The antibody's variable domains covered a mostly helical face of the target, the bacterial VRR-NUC domain-containing protein, where exposed aromatic rings sat among acidic and basic side chains. Every structure and every effect described here was computed by a prediction model; nothing was confirmed by experiment.

Target sequence: MKESEIQAQIRDYLRWTGWFVVKIHQSLGSYRGIADLYALRDGQHVWIEVKRPDGRQSEYQKRFQRDIEKHGGTYILARSVADVEHLAGEKQLQLDRR

Starting antibody, heavy then light chain: VH: QVQLVQSGAEVKKPGSSVKVSCKASGGTFRNYAISWVRQAPGQGLEWMGGIIPSFGPTNYAQKFQGRVTITADESTSTAYMELSSLRSEDTAVYYCARGDQPYKQDFAIWGQGTMVTVSS VL: DIQMTQSPSTLSASVGDRVTITCRASRDIDDYLAWYQQKPGKAPKLLIYLANTLQSGVPSRFSGSGSGTEFTLTISSLQPDDFATYYCQQTWNGPSLTFGGGTKVEIK

Predicted structure:
């Protein structure tokens, strides 16, 4: 499956579950290694880098991830919707299970 | 090749409930957003809500919140829509619909429709 | 919810005409817009998704354009099979997938 198709499925899933999702289009002046997607819901922020199963982050992408995480941000390297399915479950957490 | 086959037409009295089924065949079920869309005679299309069967995230149009319940059974590849407290204005054809790719929310595949008539 | 406003509600045209149908969203929906064709007694048929991508099996005389809040469906040369009702649908916000009110294309 093409990386663009994986990205579209992730965007569709997240939008279904109430996330505001922005696709990051790289252009002149973009931060090097910036993730493919930014998602926001109820004040929660997530950066998402999309790769094929056999794809690897570039060195710039690894640096971006470290910088986000060092500053307390959330970064997900996603190869399928399975890697982001838990973001819907966080909204539906039920306290009665405790 | 995927087909959505709906349950048959129903005649209901005001104040009762109706539950319409939508069985998927010829493909995977769990990762597709399945929606319910109704159309009153001579009127436009109205989205009611939908579900992704995996983990069951549901969405409901505000107009139907509190009256509609959408569920799915992965073991039978069947989605259900139940509309309660029926009124004469709920007389419509009820469609189930889904995308041709996982999680897509444009509707490439439609059921045949189920006529629900609400009359005293 | 995002409101979708279609115009015109009814349009009379002849075979061979160029037909343009408009859809306006109450807020920016990027390119998350689909177009459907419906004939009496039948389920809708998807024509275009993501504003301008033709669904497989749909004739090339159908095209879509627009982004943000303003969208158009164009039929470059109307055929007898194209007399139908057309609906737009926003697919931006999964919590609410609203349709436009429809445009009936009738024979002149």
């Amino acid at each position: 499956m093409k990386e663009s198709e994986i990205q579209a499925q992730i965007r569709d899933y997240l939008r279904w579950t109430g996330w505001f999702v922005v696709k990051i289009h790289q252009s002149l002046g973009s931060y090097r290694g910036i993730a493919d997607l930014y998602a926001l819901r109820d004040g929660q922020h997530v950066w998402i880098e999309v790769k094929r199963p056999d794809g690897r982050q570039s060195e710039y992408q690894k640096r971006f991830q470290r910088d986000i995480e060092k500053h307390g941000g959330t970064y997900i390297l996603a190869r399928s919707v399975a890697d982001v399915e838990h973001l819907a479950g966080e909204k539906q957490l039920q306290l009665d299970r405790r | 090749q995927v087909q959505l086959v709906q349950s048959g037409a129903e005649v209901k009295k005001p104040g009762s409930s109706v539950k319409v089924s939508c069985k998927a065949s010829g493909g995977t079920f769990r990762n597709y957003a399945i929606s319910w869309v109704r159309q009153a005679p001579g009127q436009g299309l109205e989205w009611m809500g939908g579900i992704i069967p995996s983990f069951g995230p549901t969405n409901y149009a505000q107009k139907f919140q509190g009256r509609v319940t959408i569920t799915a059974d992965e073991s039978t590849s069947t989605a259900y829509m139940e509309l309660s407290s029926l009124r004469s204005e709920d007389t419509a054809v009820y469609y189930c619909a889904r995308g041709d790719q996982p999680y897509k929310q444009d509707f490439a595949i439609w059921g045949q429709g189920t006529m629900v008539t609400v009359s005293s | 919810d995002i409101q979708m406003t279609q115009s015109p509600s009814t349009l009379s045209a002849s075979v061979g005409d160029r037909v343009t149908i408009t859809c306006r969203a109450s807020r920016d929906i990027d390119d998350y817009l689909a177009w459907y064709q419906q004939k009496p007694g039948k389920a809708p048929k998807l024509l275009i998704y993501l504003a301008n991508t033709l669904q497989s099996g749909v004739p090339s005389r159908f095209s879509g354009s627009g982004s943000g809040t303003e969208f158009t469906l164009t039929i470059s040369s109307l055929q007898p099979d194209d007399f139908a009702t057309y609906y737009c649908q926003q697919t931006w916000n999964g919590p609410s997938l609203t349709f436009g009110g429809g445009t009936k294309v009738e024979i002149k």

Numbering ran sequentially along each chain shown. Residues marked H: or L: belonged to the binder, and unmarked ones to the target. In the starting model, W16 was the hub: H:A33, H:I52, H:P57, H:N59 and H:Q105 all met it. H:Y103 reached Q9, D12, Y13 and V81, while L:Y32 and L:W92 lay against R15. This design was the first reference.

Trial 1 tested H:G50R, in CDR-H2. The mutation was predicted to be strongly damaging, so the reference stayed. H:G50 had only grazed W16; H:R50 lay against it, but the pose shifted and H:P57 lost its backbone hydrogen bond to W16 and its packing there and on T17. The likely reason is size: a long side chain replaced none at all.

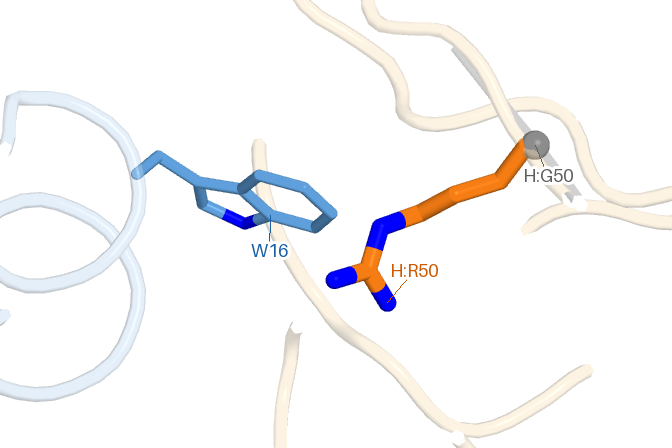
H:G50R beside the target's W16, with the old side chain gray, the new one orange, the target blue, and the old binder laid onto the new pose. Each close-up shows one of several predicted models, with close polar atoms joined by dashes; some don't hold up in repeat predictions, and the text doesn't count them.

Trial 2 combined H:A33G in CDR-H1 with H:P102I in CDR-H3. The pair fell far below the reference in silico and was dropped. H:A33 had packed against W16, and H:G33 made no steady contact. H:P102 had rested on Q9, which H:I102 only brushed. H:P57 also let go of W16 and T17 as the pose moved. Losing the alanine methyl may have cost contact with W16, but the two changes were not separated.

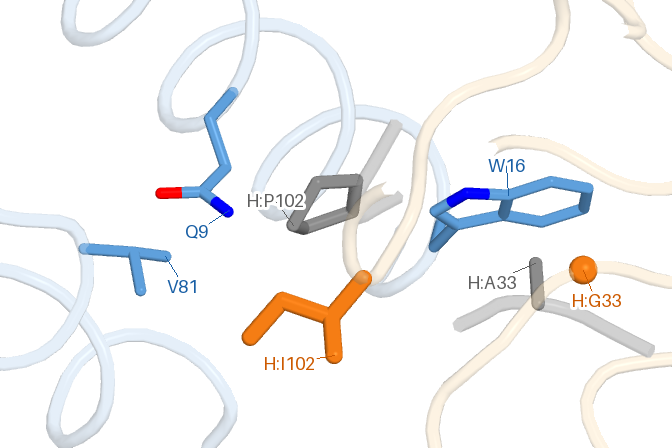
H:P102I and H:A33G, with the target's Q9, W16 and V81.

Trial 3 paired H:F55L in CDR-H2 with H:Y103F in CDR-H3. A predicted loss followed, and the reference was kept. H:L55 gained packing on Y13, whereas H:F103 held D12, Y13 and V81 but gave up Q9. Elsewhere, H:N59 lost its hydrogen bond to the backbone of W16. Phenylalanine lacks tyrosine's hydroxyl, which may have mattered on this partly polar surface; the trial could not isolate it.

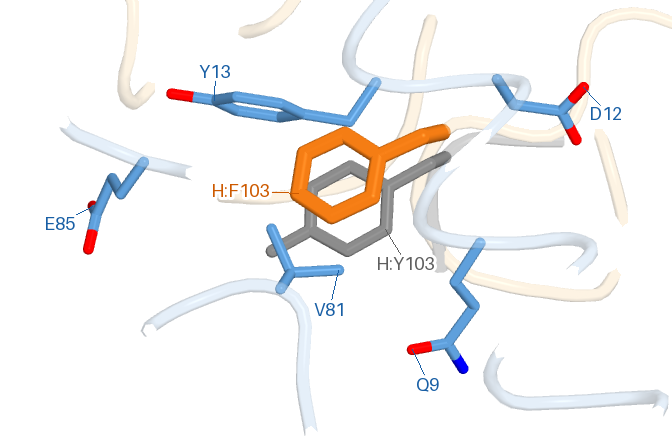
H:Y103F, with the target's Q9, D12, Y13, V81 and E85.

Trial 4 joined H:N31R in CDR-H1, L:D31N in CDR-L1 and L:W92Y in CDR-L3. Together they were expected to enhance affinity, and all three entered the new reference. Neither residue 31 touched the target steadily before or after. L:W92 had packed on R15 and F20; L:Y92 instead made a backbone hydrogen bond to R15. H:P102 lost its packing on Q9. These contacts did not account for the gain, nor did they show which mutation produced it.

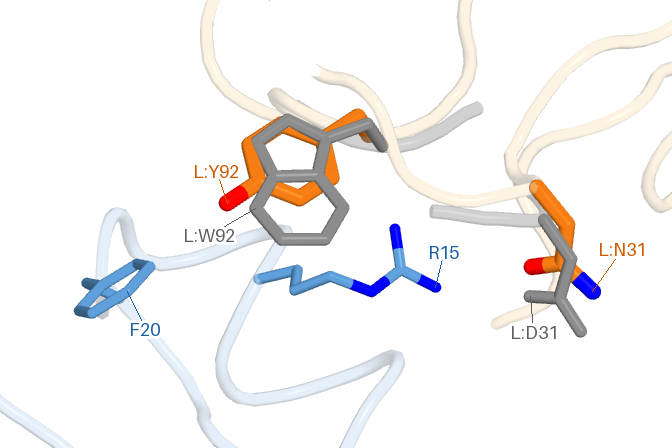
L:W92Y and L:D31N, with the target's R15 and F20.

Trial 5 changed one CDR-H2 residue, H:P57I. The calculation favored it, and it became part of the reference. H:P57 had given W16 a backbone hydrogen bond; H:I57 packed on W16, T17 and K91 instead. The pose shifted, bringing H:F55 against A88 and H:Q101 against M1, while H:N59 and H:Q105 lost hydrogen bonds to the backbones of W16 and D12. Isoleucine's larger greasy side chain probably suited the tryptophan well enough to outweigh those losses.

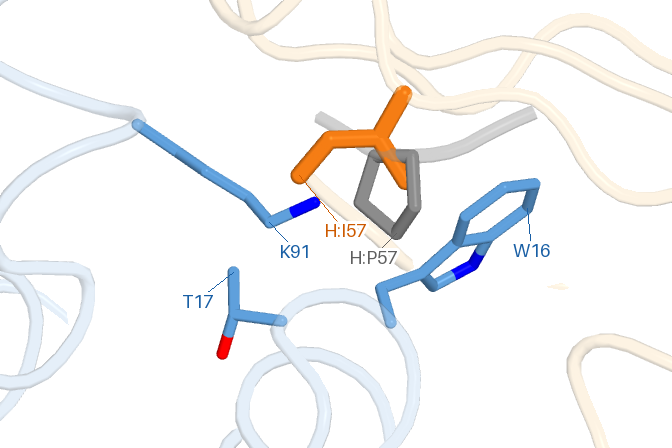
H:P57I, with the target's W16, T17 and K91 and the old binder laid onto the new pose.

Trial 6 brought together H:S54Y in CDR-H2 and L:P95F in CDR-L3. This combination underperformed in silico, leaving the reference as it was. H:S54 had merely grazed L95, and H:Y54 found no steady partner. L:P95 had touched both R15 and W16, but L:F95 kept only R15. L:G94 also lost its backbone hydrogen bond to R15. The bulk of phenylalanine may have disturbed this loop, although H:S54Y could have contributed.

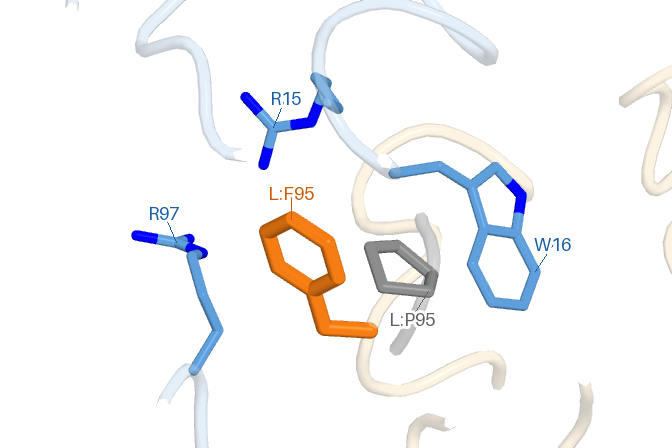
L:P95F, with the target's R15, W16 and R97.

Trial 7 was a single CDR-H3 mutation, H:Q105M. It was predicted to be neutral, and the reference did not change. H:Q105 had hydrogen-bonded to W16 and packed on it. H:M105 kept the packing and made a backbone hydrogen bond to D12. One polar contact replaced another, which may be why little changed.

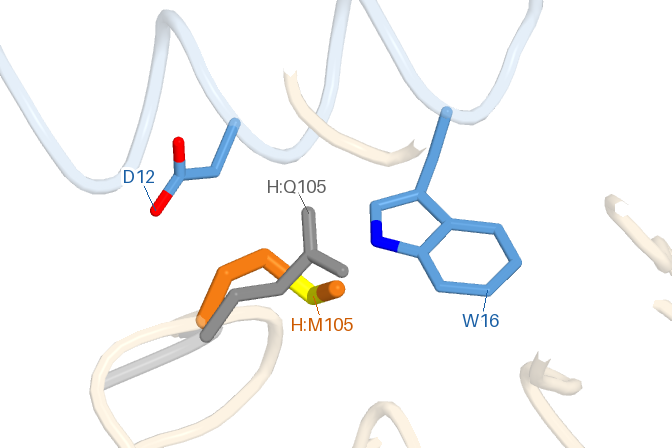
H:Q105M, with the target's D12 and W16.

Trial 8 put H:S54V and H:F55Q in CDR-H2 alongside H:Q105W in CDR-H3. The trio was strongly disfavored by the calculation and was not carried forward. H:V54 made no steady contact. H:F55 had covered Y13, A88, K91 and L95, while H:Q55 kept just a hydrogen bond to Y13. H:W105 packed on D12 and W16, yet H:A33 came away from W16 and H:P102 lost its backbone hydrogen bond to Q9. Tryptophan's bulk may have been hard to accommodate, but the blame could not be divided.

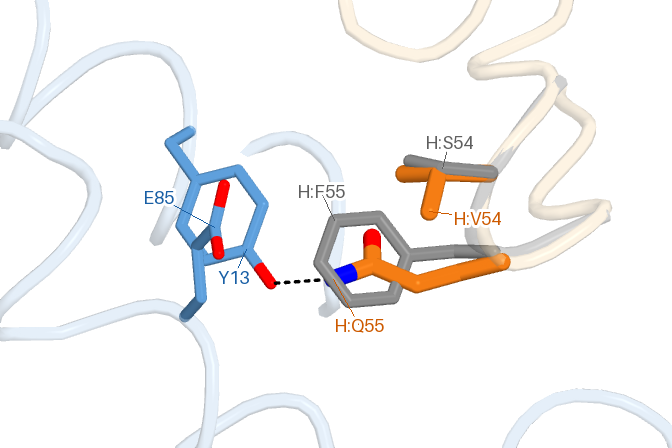
H:F55Q and H:S54V, with the target's Y13 and E85 and the old binder laid onto the new pose.

Trial 9 combined H:S54N in CDR-H2, L:L50W in CDR-L2 and L:Y92F in CDR-L3. A large predicted loss resulted, and the reference held. H:N54 only skimmed E85, and L:W50 touched E5 and A8 just as L:L50 had. L:F92 still packed on R11 but lost the backbone hydrogen bond that L:Y92 had made to it. L:D30 also lost a hydrogen bond to H25. The contacts showed what went missing, not which mutation was responsible.

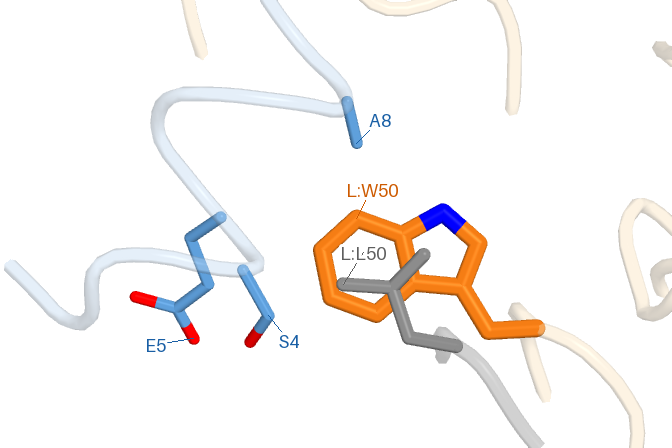
L:L50W, with the target's S4, E5 and A8.

Trial 10 tested L:Y32P in CDR-L1 with L:T53S in CDR-L2. The two were expected to reduce affinity, and neither was retained. L:Y32 had packed on A8, R11 and K23; L:P32 only grazed R11. Residue L:53 stayed at the margin, near E5, in both forms. L:Y92 gained contacts with R15, but H:Q105 lost its hydrogen bond to W16. Removing an aromatic ring from between A8 and the basic side chains is a plausible cause.

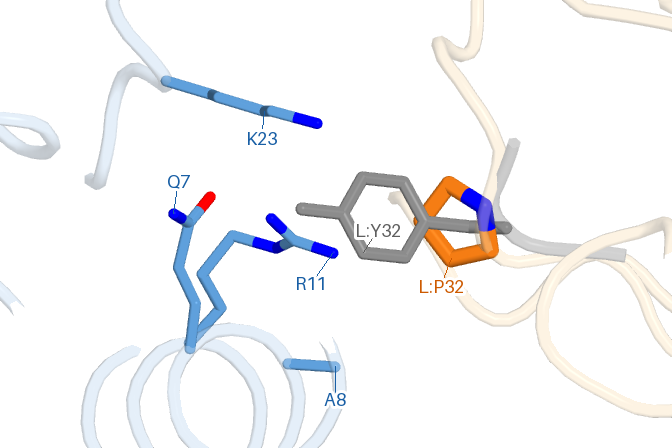
L:Y32P, with the target's Q7, A8, R11 and K23.

Trial 11 grouped H:R30S in CDR-H1, L:T53I in CDR-L2 and L:P95G in CDR-L3. The group was predicted to be damaging, so the reference remained. H:S30 and L:I53 made no steady contacts, but their predecessors had offered only marginal ones. L:G95 merely brushed R15, whereas L:P95 had packed on R15 and W16. The pose shifted, and H:P102 lost its backbone hydrogen bond to Q9. Glycine's missing side chain may explain part of the loss.

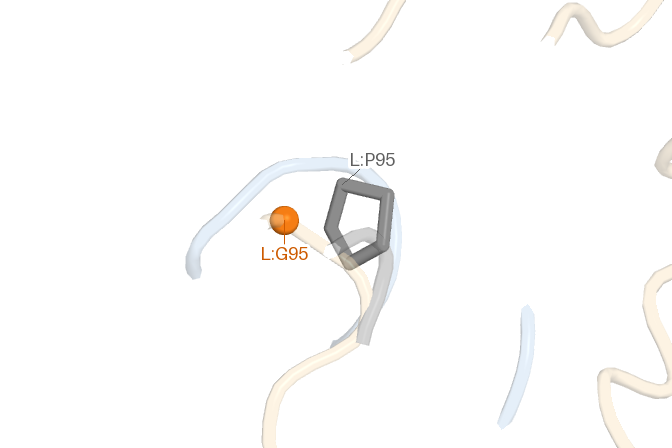
L:P95G, with the old binder laid onto the new pose and no target residue close enough to be drawn.

Trial 12 made one change in CDR-L1, L:N31T. It was tolerated, with essentially no predicted change, and was not adopted. Both side chains only skimmed K23. Swapping one small, uncharged polar residue for another at the interface's edge would be expected to matter little.

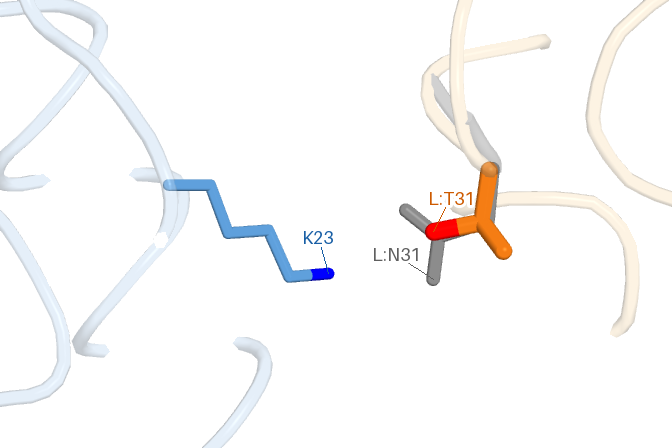
L:N31T, with the target's K23.

Trial 13 joined H:R30H in CDR-H1 to H:F55L and H:I57L in CDR-H2. The combination came out level with the reference, which was left in place. H:H30 made no steady contact. H:L55 only grazed Y13, T17 and D96, far less than H:F55 had covered. H:L57 kept W16 and T17 but not K91. Leucine probably served at H:57 because it is greasy like isoleucine, though offsetting effects could not be excluded.

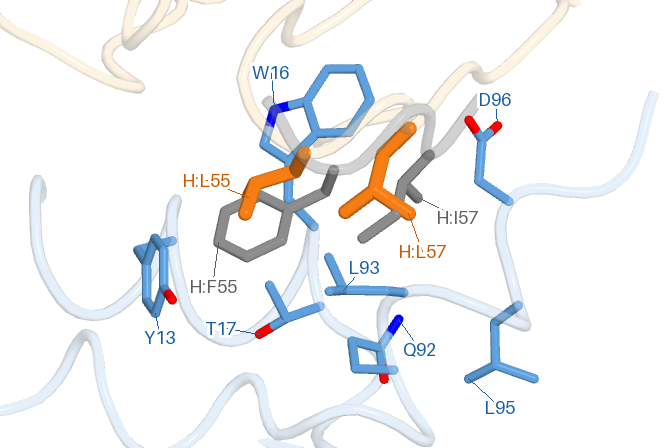
H:F55L and H:I57L, with the target's Y13, W16, T17, Q92, L93, L95 and D96.

Trial 14 placed H:P102D and H:Y103V in CDR-H3 together with L:Y32D in CDR-L1. Predicted affinity dropped sharply, and the reference stood. H:D102 lost the backbone hydrogen bond to Q9. H:V103 packed on D12 and Y13 but gave up V81 and both the packing and the hydrogen bond to E85. L:D32 gained a salt bridge with R11 while losing the packing on A8 and K23. That matched charge did not rescue the trio; losing two tyrosines may have cost more.

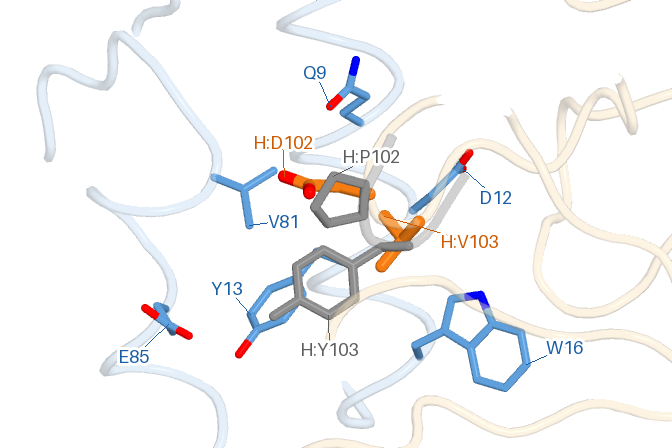
H:Y103V and H:P102D, with the target's Q9, D12, Y13, W16, V81 and E85.

Trial 15 paired H:F55N in CDR-H2 with H:Q105L in CDR-H3. The pair outperformed the reference in silico and replaced it. H:N55 only grazed Y13, T17, A88 and Q92, where H:F55 had packed broadly. H:L105 gave up the hydrogen bond to W16 but packed on it and on D12. H:W47 and H:I57 gained contacts with W16, though H:A33 lost its own. Greasy leucine against the tryptophan is a reasonable explanation, but H:F55N was not tested apart from it.

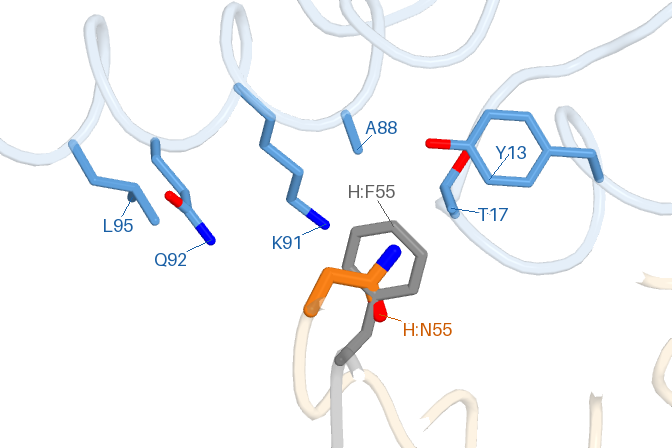
H:F55N, with the target's Y13, T17, A88, K91, Q92 and L95.

Trial 16 combined H:L105F in CDR-H3 with L:Y92V in CDR-L3. A severe predicted loss followed, and the reference was unchanged. H:F105 met the same D12 and W16 as H:L105. L:V92 packed on R15 but lost the packing and backbone hydrogen bond to R11. Nearby, L:N93 and L:G94 lost hydrogen bonds to R15, and L:P95 left W16. The smaller, non-aromatic valine may have weakened this basic patch, but phenylalanine's part remained unknown.

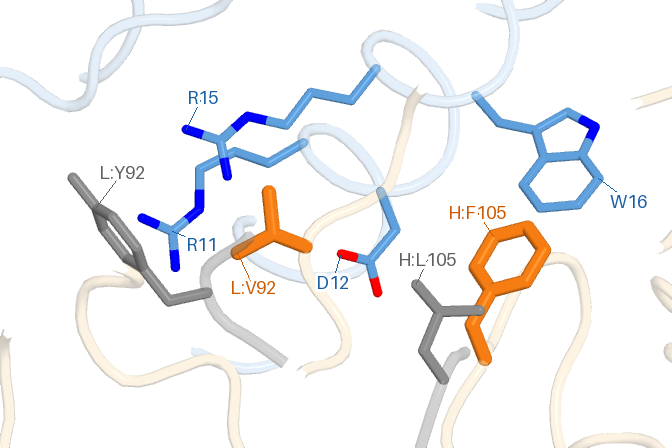
H:L105F and L:Y92V, with the target's R11, D12, R15 and W16.

The design from trial 15 therefore finished as the overall best, with a large predicted gain over the start: VH: QVQLVQSGAEVKKPGSSVKVSCKASGGTFRRYAISWVRQAPGQGLEWMGGIIPSNGITNYAQKFQGRVTITADESTSTAYMELSSLRSEDTAVYYCARGDQPYKLDFAIWGQGTMVTVSS VL: DIQMTQSPSTLSASVGDRVTITCRASRDIDNYLAWYQQKPGKAPKLLIYLANTLQSGVPSRFSGSGSGTEFTLTISSLQPDDFATYYCQQTYNGPSLTFGGGTKVEIK

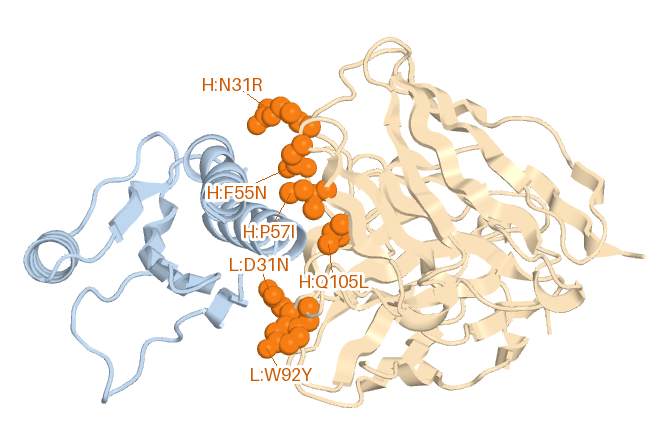
The whole final complex, with the target pale blue, the binder pale orange, and the side chains that differ from the start shown as orange spheres.

Taken together, the predictions favored a binder built around W16. H:57 wanted a greasy side chain: isoleucine gained on its own, and leucine was tolerated in company. H:50 was best left as glycine. At H:105, leucine was part of a gain and methionine was neutral, whereas tryptophan and phenylalanine appeared only in heavily losing combinations; bulky aromatics there are best avoided. H:55 did not need broad packing, since asparagine sat in a winning pair, although glutamine sat in a losing trio.

Around this core, tyrosine looked worth keeping at H:103, near Y13, V81 and E85, and at L:32 and L:92, near A8 and R11. Every replacement tried for these three in the reference lost, though always alongside other mutations. Proline at H:102 and L:95 deserved the same cautious protection. Opposite charges also suited the edges: the final model paired H:R31 with E85 and L:D30 with K23. Yet trial 14 warned that a new salt bridge may not repay lost packing.